The target is an HI0074 family nucleotidyltransferase substrate binding protein from Bacteroidales.

Target sequence: MEQDIRWLQRYDSFHRACSRVLELTESNRRPQDLSELEMEGLVQRFEYTFELAWKVLQDFLRYKGYEDISGPNPVLQKAFEDGLLSNHDSWRRMAKARNTTSHTYNEGEAGEIVVKIYDEYSNLLKQLDNRLSKEQQKMNNNLDSLCTV

Starting binder sequence: MPSRKQRIRRAMAELIRSAAPADLFSVTQDGDRYTIEITGPPDDPLVALLRSYAEGFAALLGDDEDEDEDLLEFAEEQYERLRRILRRVRRRAR

The two are predicted to dock like this:
């Protein structure tokens, strides 16, 4: 029986997206080194990585049996209650920042968000990536146990 | 009638085609599928931006036939964001 588990497929997309954010934020390049277009690109990477973050959490929670859960805030709240996320206030601030970038986005606002991505948000996304990697490993170990009897 | 996902893919591909010099990228169409290949130098800021949007769209929409309304709505927001950025870039180049 082949595994076709949606949260694992979505996690692959989230992991790659998160890596694109960390590629810059963990480099030697600092926010003040970025051109305006580079700042726009980083903000865009952050935005779709955040969307994938709450969607992978939704898929994971649905896989665990929480089928009636929709929207970023209810998903993040449940993920926090279930121990998938720590520091719920930080995640709520990041969600608000993401909403702000969707609706009003002026030239000066890119620089402010870039600093927060570097200093806070990339670390939150990295923590989720690490946490979901552990869940993936648990599933692989369980399958190995079933096969090695 | 093309699906919402197909319309968004087409709109983004056309926007990218209109923004980049022809020697920096190509857009190919096979039926309803659009493939965006970006061949310019990776350190060019406009090339990097267009590549980031193409990659983000692929990640958000995926290859499957599932339509996720949350991700489609966000993809439309991304299209409008790129449109505004490119208008600004064109104005400054004049």
């Amino acid at each position: 029986m082949e595994q076709d588990i949606r949260w694992l497929q979505r996690y692959d997309s989230f992991h790659r997206a998160c890596s694109r954010v960390l590629e810059l934020t963990e480099s030697n390049r600092r926010p003040q080194d970025l051109s305006e277009l580079e700042m726009e690109g980083l903000v865009q990477r952050f935005e779709y990585t955040f969307e994938l973050a709450w969607k992978v959490l939704q898929d994971f929670l649905r896989y665990k049996g929480y089928e009636d859960i929709s929207g970023p805030n209810p998903v993040l709240q449940k993920a926090f209650e279930d121990g998938l996320l720590s520091n719920h206030d930080s995640w709520r601030r990041m969600a608000k920042a993401r909403n702000t970038t969707s609706h009003t986005y002026n030239e000066g606002e890119a620089g402010e968000i870039v600093v927060k991505i570097y200093d806070e948000y990339s670390n939150l996304l990295k923590q989720l990536d690490n946490r979901l990697s552990k869940e993936q490993q648990k599933m692989n170990n369980n399958l190995d146990s079933l096969c090695t009897v | 009638m093309p699906s919402r996902k197909q319309r968004i893919r087409r709109a983004m591909a056309e926007l990218i085609r209109s923004a980049a010099p022809a020697d920096l990228f190509s857009v190919t169409q096979d039926g309803d599928r659009y493939t965006i290949e970006i061949t310019g130098p990776p350190d060019d800021p406009l090339v990097a931006l267009l590549r980031s949007y193409a990659e983000g769209f692929a990640a958000l929409l995926g290859d499957d036939e599932d339509e996720d309304e949350d991700l489609l709505e966000f993809a439309e927001e991304q299209y409008e964001r790129l449109r505004r950025i490119l208008r600004r870039v064109r104005r400054r180049a004049r």

All structures and binding effects described here are computed predictions, not laboratory measurements.

## Round 1: binder position 74

Problem: Is the Phe74 to Val variant predicted to be better, worse or tied?

Solution: Better, and it becomes the running best. On binder helix 3, phenylalanine touches the target's Glu47, Tyr48, Glu51 and Arg98. Valine keeps only Glu51, while binder Ser52 gains a hydrogen bond to target Arg45. A bulky ring may suit this largely charged patch poorly.

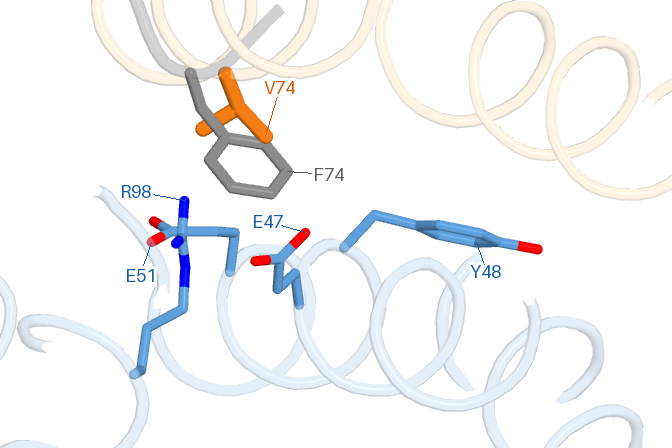
Phe74 to Val near target Glu47, Tyr48, Glu51 and Arg98, with the old side chain gray, the new orange and the target blue. In every panel, a dashed line is a polar contact in that particular model; a bond that most other predictions lack is treated as absent in the text.

## Round 2: binder position 52

Problem: Is Ser52 to Ala likely to reinforce the interaction?

Solution: No, it likely stays as is, so serine remains. Alanine, on helix 2, loses side-chain hydrogen bonds to target Gln44 and Arg45 but keeps the backbone bond to Gln44. A new salt bridge from binder Glu55 to target Arg45 may compensate.

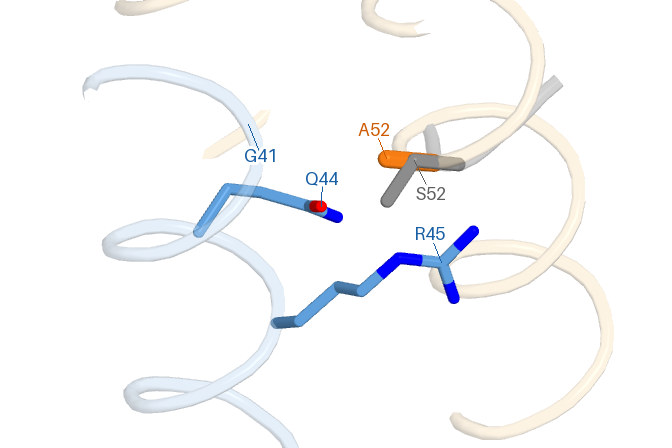
Ser52 to Ala beside target Gly41, Gln44 and Arg45.

## Round 3: binder positions 53, 66 and 74

Problem: How would Tyr53 to Asn, Asp66 to Gln and Val74 to Trp together affect binding?

Solution: Very negatively, most likely, and none is kept. Asn53 hydrogen bonds to target Gln44 and Tyr48, but binder Ser52 loses its bonds to Gln44. Gln66 trades a salt bridge with target Arg6 for a hydrogen bond, and Trp74 returns bulk to the charged patch. No single edit can be blamed.

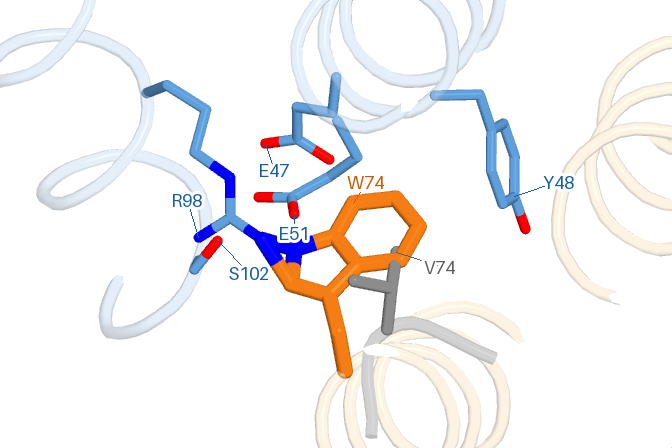
Val74 to Trp among target Glu47, Tyr48, Glu51, Arg98 and Ser102.

## Round 4: binder position 81

Problem: Does Arg81 to Tyr rate as better, worse or a tie?

Solution: A predicted tie, so arginine stays. This helix 3 position loses its salt bridge to target Glu47 and its contact with Tyr105. Tyrosine hydrogen bonds to the target backbone at Ser102 as well as Thr101, perhaps offsetting the loss.

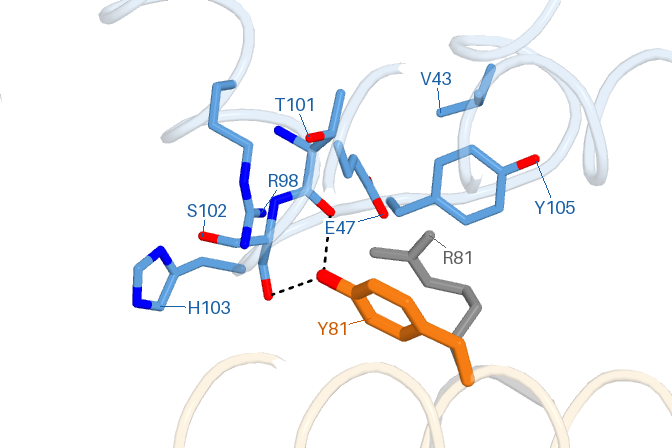
Arg81 to Tyr near target Glu47, Thr101, Ser102 and Tyr105.

## Round 5: binder position 60

Problem: Is Leu60 to Phe likely to strengthen the interaction?

Solution: No, it likely undermines it, and leucine stays. The helix 2 ring still meets target Tyr48 and also reaches Leu52, but binder Ala59 leaves Tyr48 and binder Ser52 loses its backbone bond to target Gln44. The extra bulk may shift the helix.

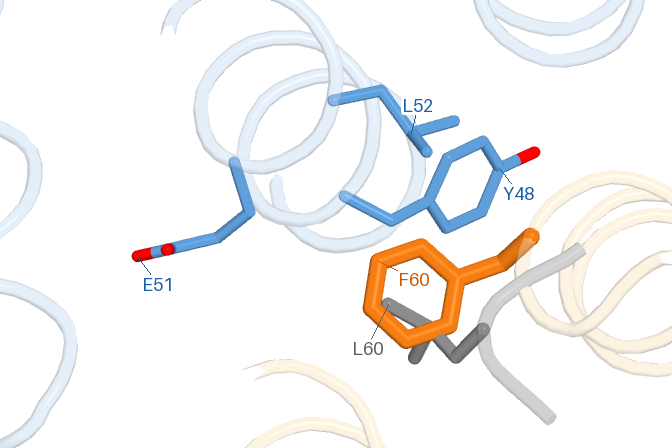
Leu60 to Phe beside target Tyr48, Glu51 and Leu52.

## Round 6: binder positions 45, 56 and 66

Problem: What impact would Pro45 to Val, Gly56 to Met and Asp66 to Tyr have?

Solution: A strongly negative one, most likely, and all are dropped. Beforehand, Pro45 touches target Leu37, Gly56 grazes target Gln44 and Tyr48, and Asp66 pairs with target Arg6. The variant cannot be placed reliably on the target, so its contacts offer no explanation.

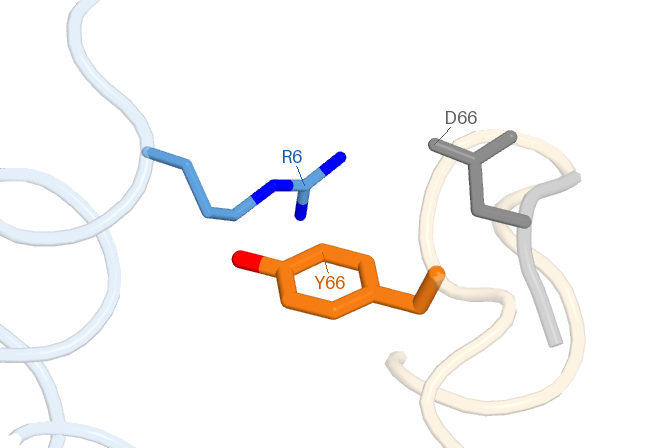
Asp66 to Tyr near target Arg6, with the variant overlaid on the earlier design's pose.

## Round 7: binder positions 25, 52 and 78

Problem: Is the combination of Phe25 to Tyr, Ser52 to Ala and Gln78 to His better, worse or tied?

Solution: Better in the prediction, and all three join the running best. His78, on helix 3, keeps hydrogen bonds to target Gln44 and Glu47 and adds contact with Tyr48. Ala52 rests against target Gly41 and Arg45, while position 25, on strand 1, makes no lasting contact. Since Ala52 alone ties, histidine is a plausible contributor, but its effect is not isolated.

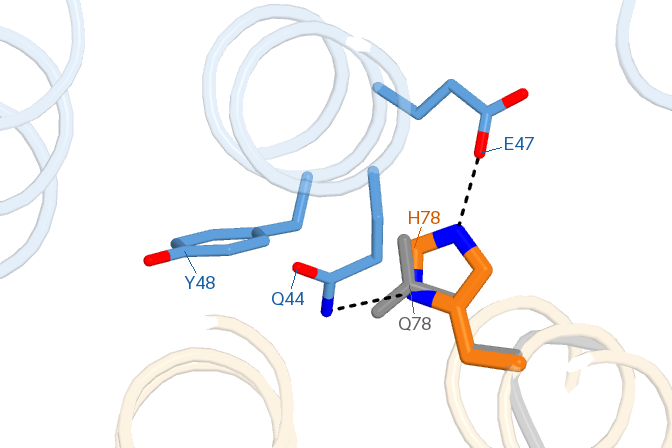
Gln78 to His beside target Gln44, Glu47 and Tyr48.

## Round 8: binder position 60

Problem: Should Leu60 to Ala be expected to reinforce binding?

Solution: No, it likely weakens it and is discarded. Alanine loses leucine's contact with target Tyr48. With phenylalanine also worse, this site seems to need a medium-sized hydrophobic side chain.

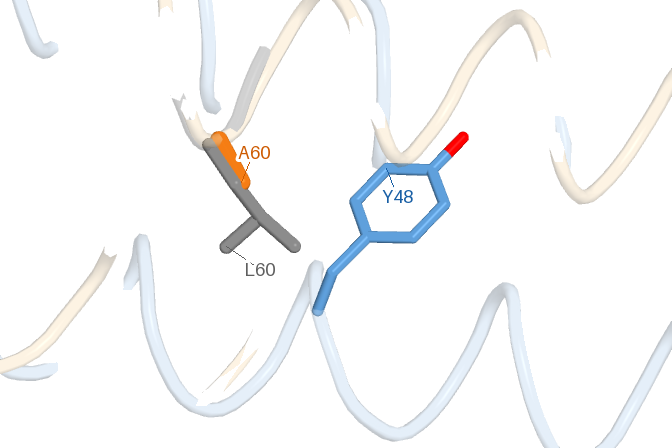
Leu60 to Ala opposite target Tyr48.

## Round 9: binder position 58

Problem: How would you describe the impact of Ala58 to Ser?

Solution: Negligible, most likely, so alanine stays. Neither residue at this helix 2 position consistently touches the target, leaving the added hydroxyl without a partner there.

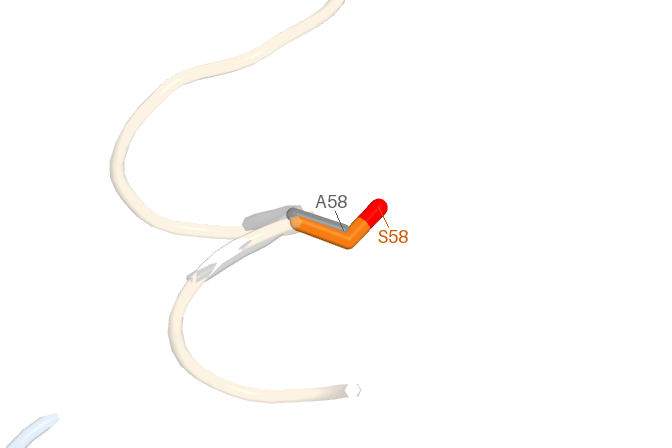
Ala58 to Ser, with no target residue close enough to draw.

## Round 10: binder position 66

Problem: Which tag fits Asp66 to Glu: better, worse or tie?

Solution: Tie, as modelled, and aspartate remains. Both acids form a salt bridge with target Arg6, and the binder loop presumably absorbs the extra length.

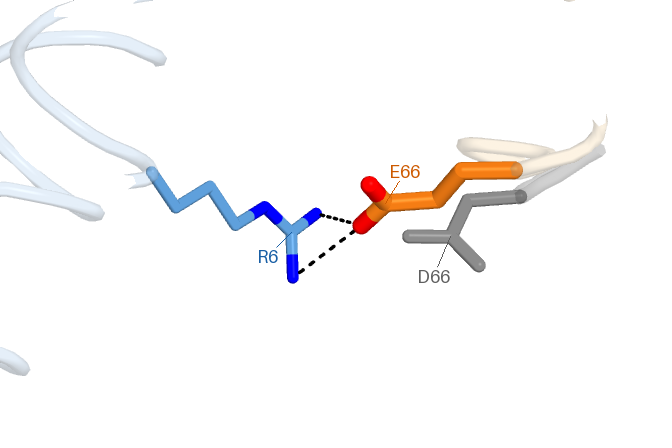
Asp66 to Glu beside target Arg6.

## Round 11: binder position 70

Problem: Is the interaction likely to be reinforced by Asp70 to Leu?

Solution: No, it is likely unchanged, and aspartate stays. Leucine, on helix 3, gives up the salt bridge to target Lys55 but still lies against Trp54. That bridge may be dispensable, or hydrophobic contact may replace it.

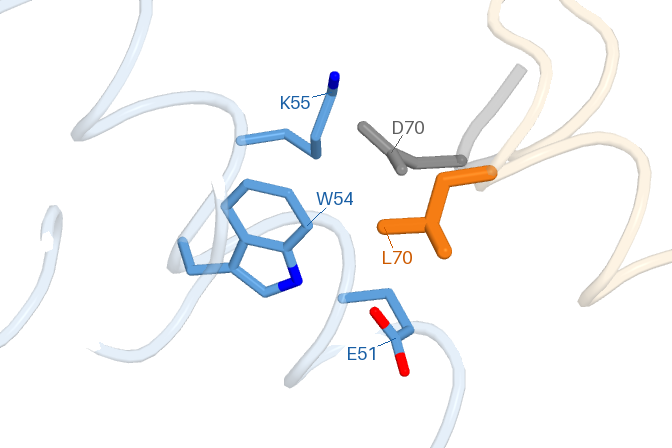
Asp70 to Leu near target Glu51, Trp54 and Lys55.

## Round 12: binder position 56

Problem: What is the effect of Gly56 to Trp on binding?

Solution: Negative, most likely, so glycine remains. Glycine only brushes target Gln44 and Tyr48, whereas tryptophan presses against Tyr48. Binder Arg88 also switches its salt bridge from target Glu36 to Glu107. The large ring may crowd helix 2 against the target.

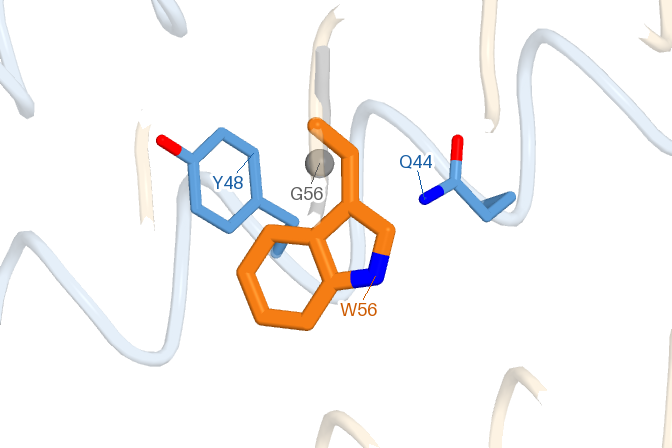
Gly56 to Trp beside target Gln44 and Tyr48.

## Round 13: binder position 85

Problem: Does Ile85 to Thr come out better, worse or tied?

Solution: Tied in the prediction, and isoleucine stays. Threonine, on helix 3, keeps the contact with target Glu40 and adds a hydrogen bond to it. Binder Arg81 loses its bond to the backbone of target Thr101, possibly cancelling the gain.

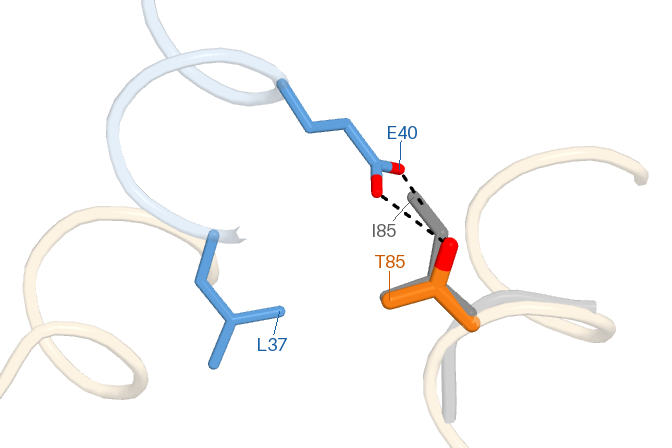
Ile85 to Thr near target Leu37 and Glu40.

## Round 14: binder positions 45, 52 and 78

Problem: Are Pro45 to Ala, Ala52 to Asp and His78 to Gln likely to tighten binding?

Solution: No, together they likely loosen it, and none is kept. Asp52 gains salt bridges to target Arg20 and Arg45, but binder Glu55 loses its own to Arg45. Ala45 drops contact with target Ser35, and Gln78 with target Glu47 and Tyr48. Their individual effects cannot be separated.

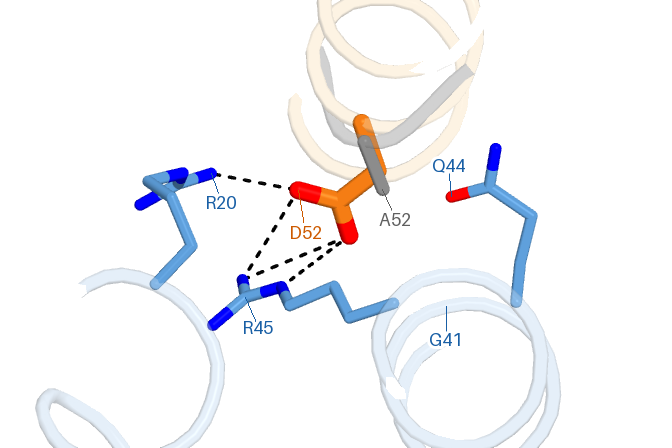
Ala52 to Asp among target Arg20, Gly41, Gln44 and Arg45.

## Round 15: binder positions 71, 74 and 78

Problem: How would you describe the joint impact of Leu71 to Asp, Val74 to Phe and His78 to Gln?

Solution: Strongly negative, most likely, so the running best stands. Asp71 exchanges leucine's packing against target Glu51, Leu52 and Lys55 for a salt bridge to Lys55. Phe74 puts a ring back in the charged patch, and Gln78 loses target Tyr48. Any of these helix 3 changes could contribute.

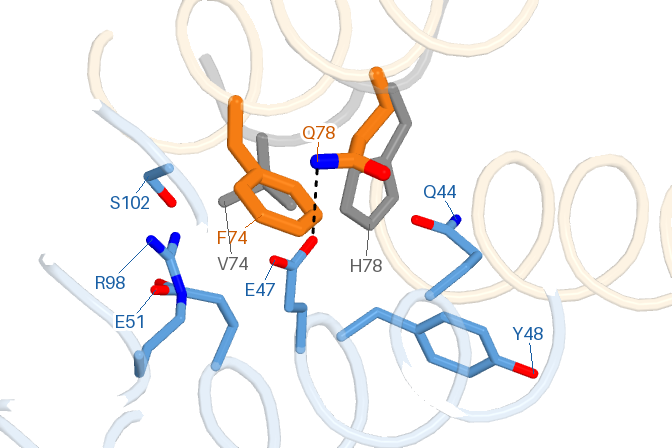
Val74 to Phe and His78 to Gln near target Gln44, Glu47, Tyr48, Glu51 and Arg98.

## Round 16: binder position 82

Problem: Is the Leu82 to Asn variant better, worse or tied?

Solution: Better, as computed, and it becomes the running best. Leucine has no stable target contact, whereas asparagine hydrogen bonds from helix 3 to target Gln44, which loses its bond to binder His78. Target Glu40 also swaps binder Arg88 for Arg81 as its salt bridge partner. The amide may simply suit Gln44 better.

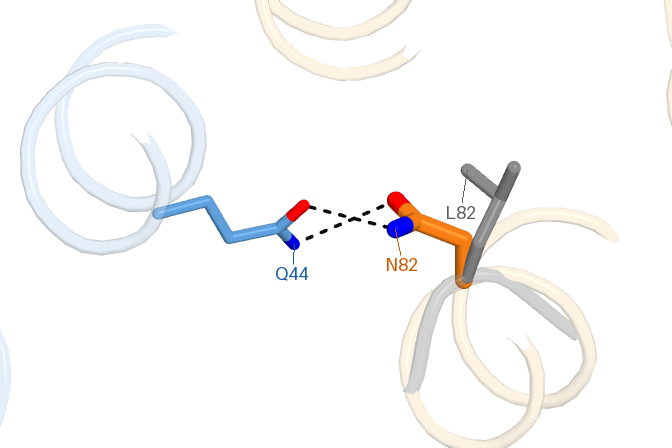
Leu82 to Asn beside target Gln44.

## Round 17: binder position 70

Problem: Is Asp70 to Pro expected to reinforce the interaction?

Solution: No, it likely leaves it as is, and the edit is not kept. Proline touches target Trp54 but loses Lys55, against which binder Asp68 now rests. Lying near the start of helix 3 may make proline tolerable.

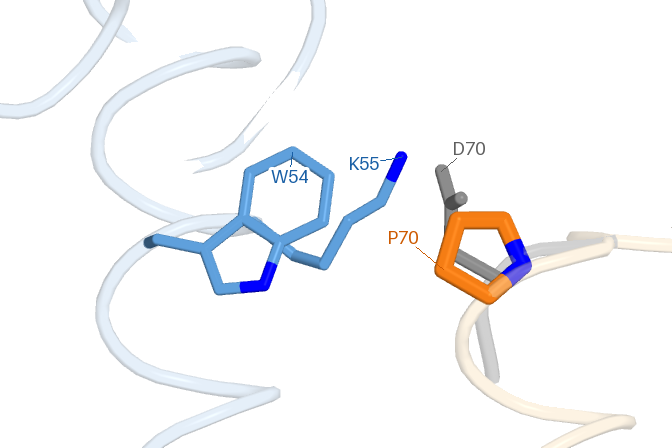
Asp70 to Pro near target Trp54 and Lys55.

## Round 18: binder position 70

Problem: What impact does Asp70 to Glu have on binding?

Solution: A negligible one, most likely, so aspartate remains. Glutamate preserves both the contact with target Trp54 and the salt bridge to Lys55. Since leucine and proline also tie, charge seems to matter little here.

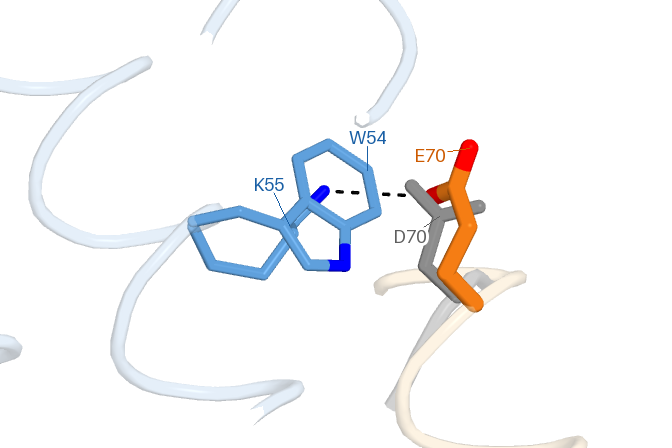
Asp70 to Glu near target Trp54 and Lys55.

## What the target wants from a binder

The overall best design comes from round 16 and is predicted to be far better than the start, with a confidently modelled interface. It carries Phe25 to Tyr, Ser52 to Ala, Phe74 to Val, Gln78 to His and Leu82 to Asn.

Final binder sequence: MPSRKQRIRRAMAELIRSAAPADLYSVTQDGDRYTIEITGPPDDPLVALLRAYAEGFAALLGDDEDEDEDLLEVAEEHYERNRRILRRVRRRAR

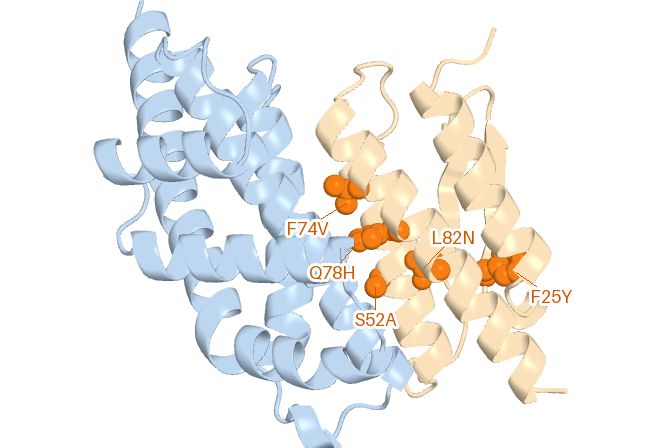
The final complex, with the target pale blue, the binder pale orange and the side chains that differ from the start as orange spheres.

The predictions favor a binder whose helices 2 and 3 fit closely around target Gln44, Glu47, Tyr48 and Glu51. Single edits support compact valine at binder position 74, a hydrogen-bonding asparagine at 82, medium-sized leucine at 60 and glycine over tryptophan at 56. Histidine at 78 and leucine at 71 also appear favored, though only from combined edits.

Around this center, binder Glu55, Asp66 and Asp68 pair with basic target residues, and binder Arg81, Arg88 and Arg92 with acidic ones. Not every salt bridge seems necessary, since binder positions 70 and 81 accept uncharged replacements. Positions 58 and 85 tolerate small polar residues, and 52 takes serine or alanine.

The predictions disfavor large aromatic rings at binder positions 56, 60 and 74, even though these touch more of the target, and they also disfavor shortening position 60 until it no longer reaches target Tyr48.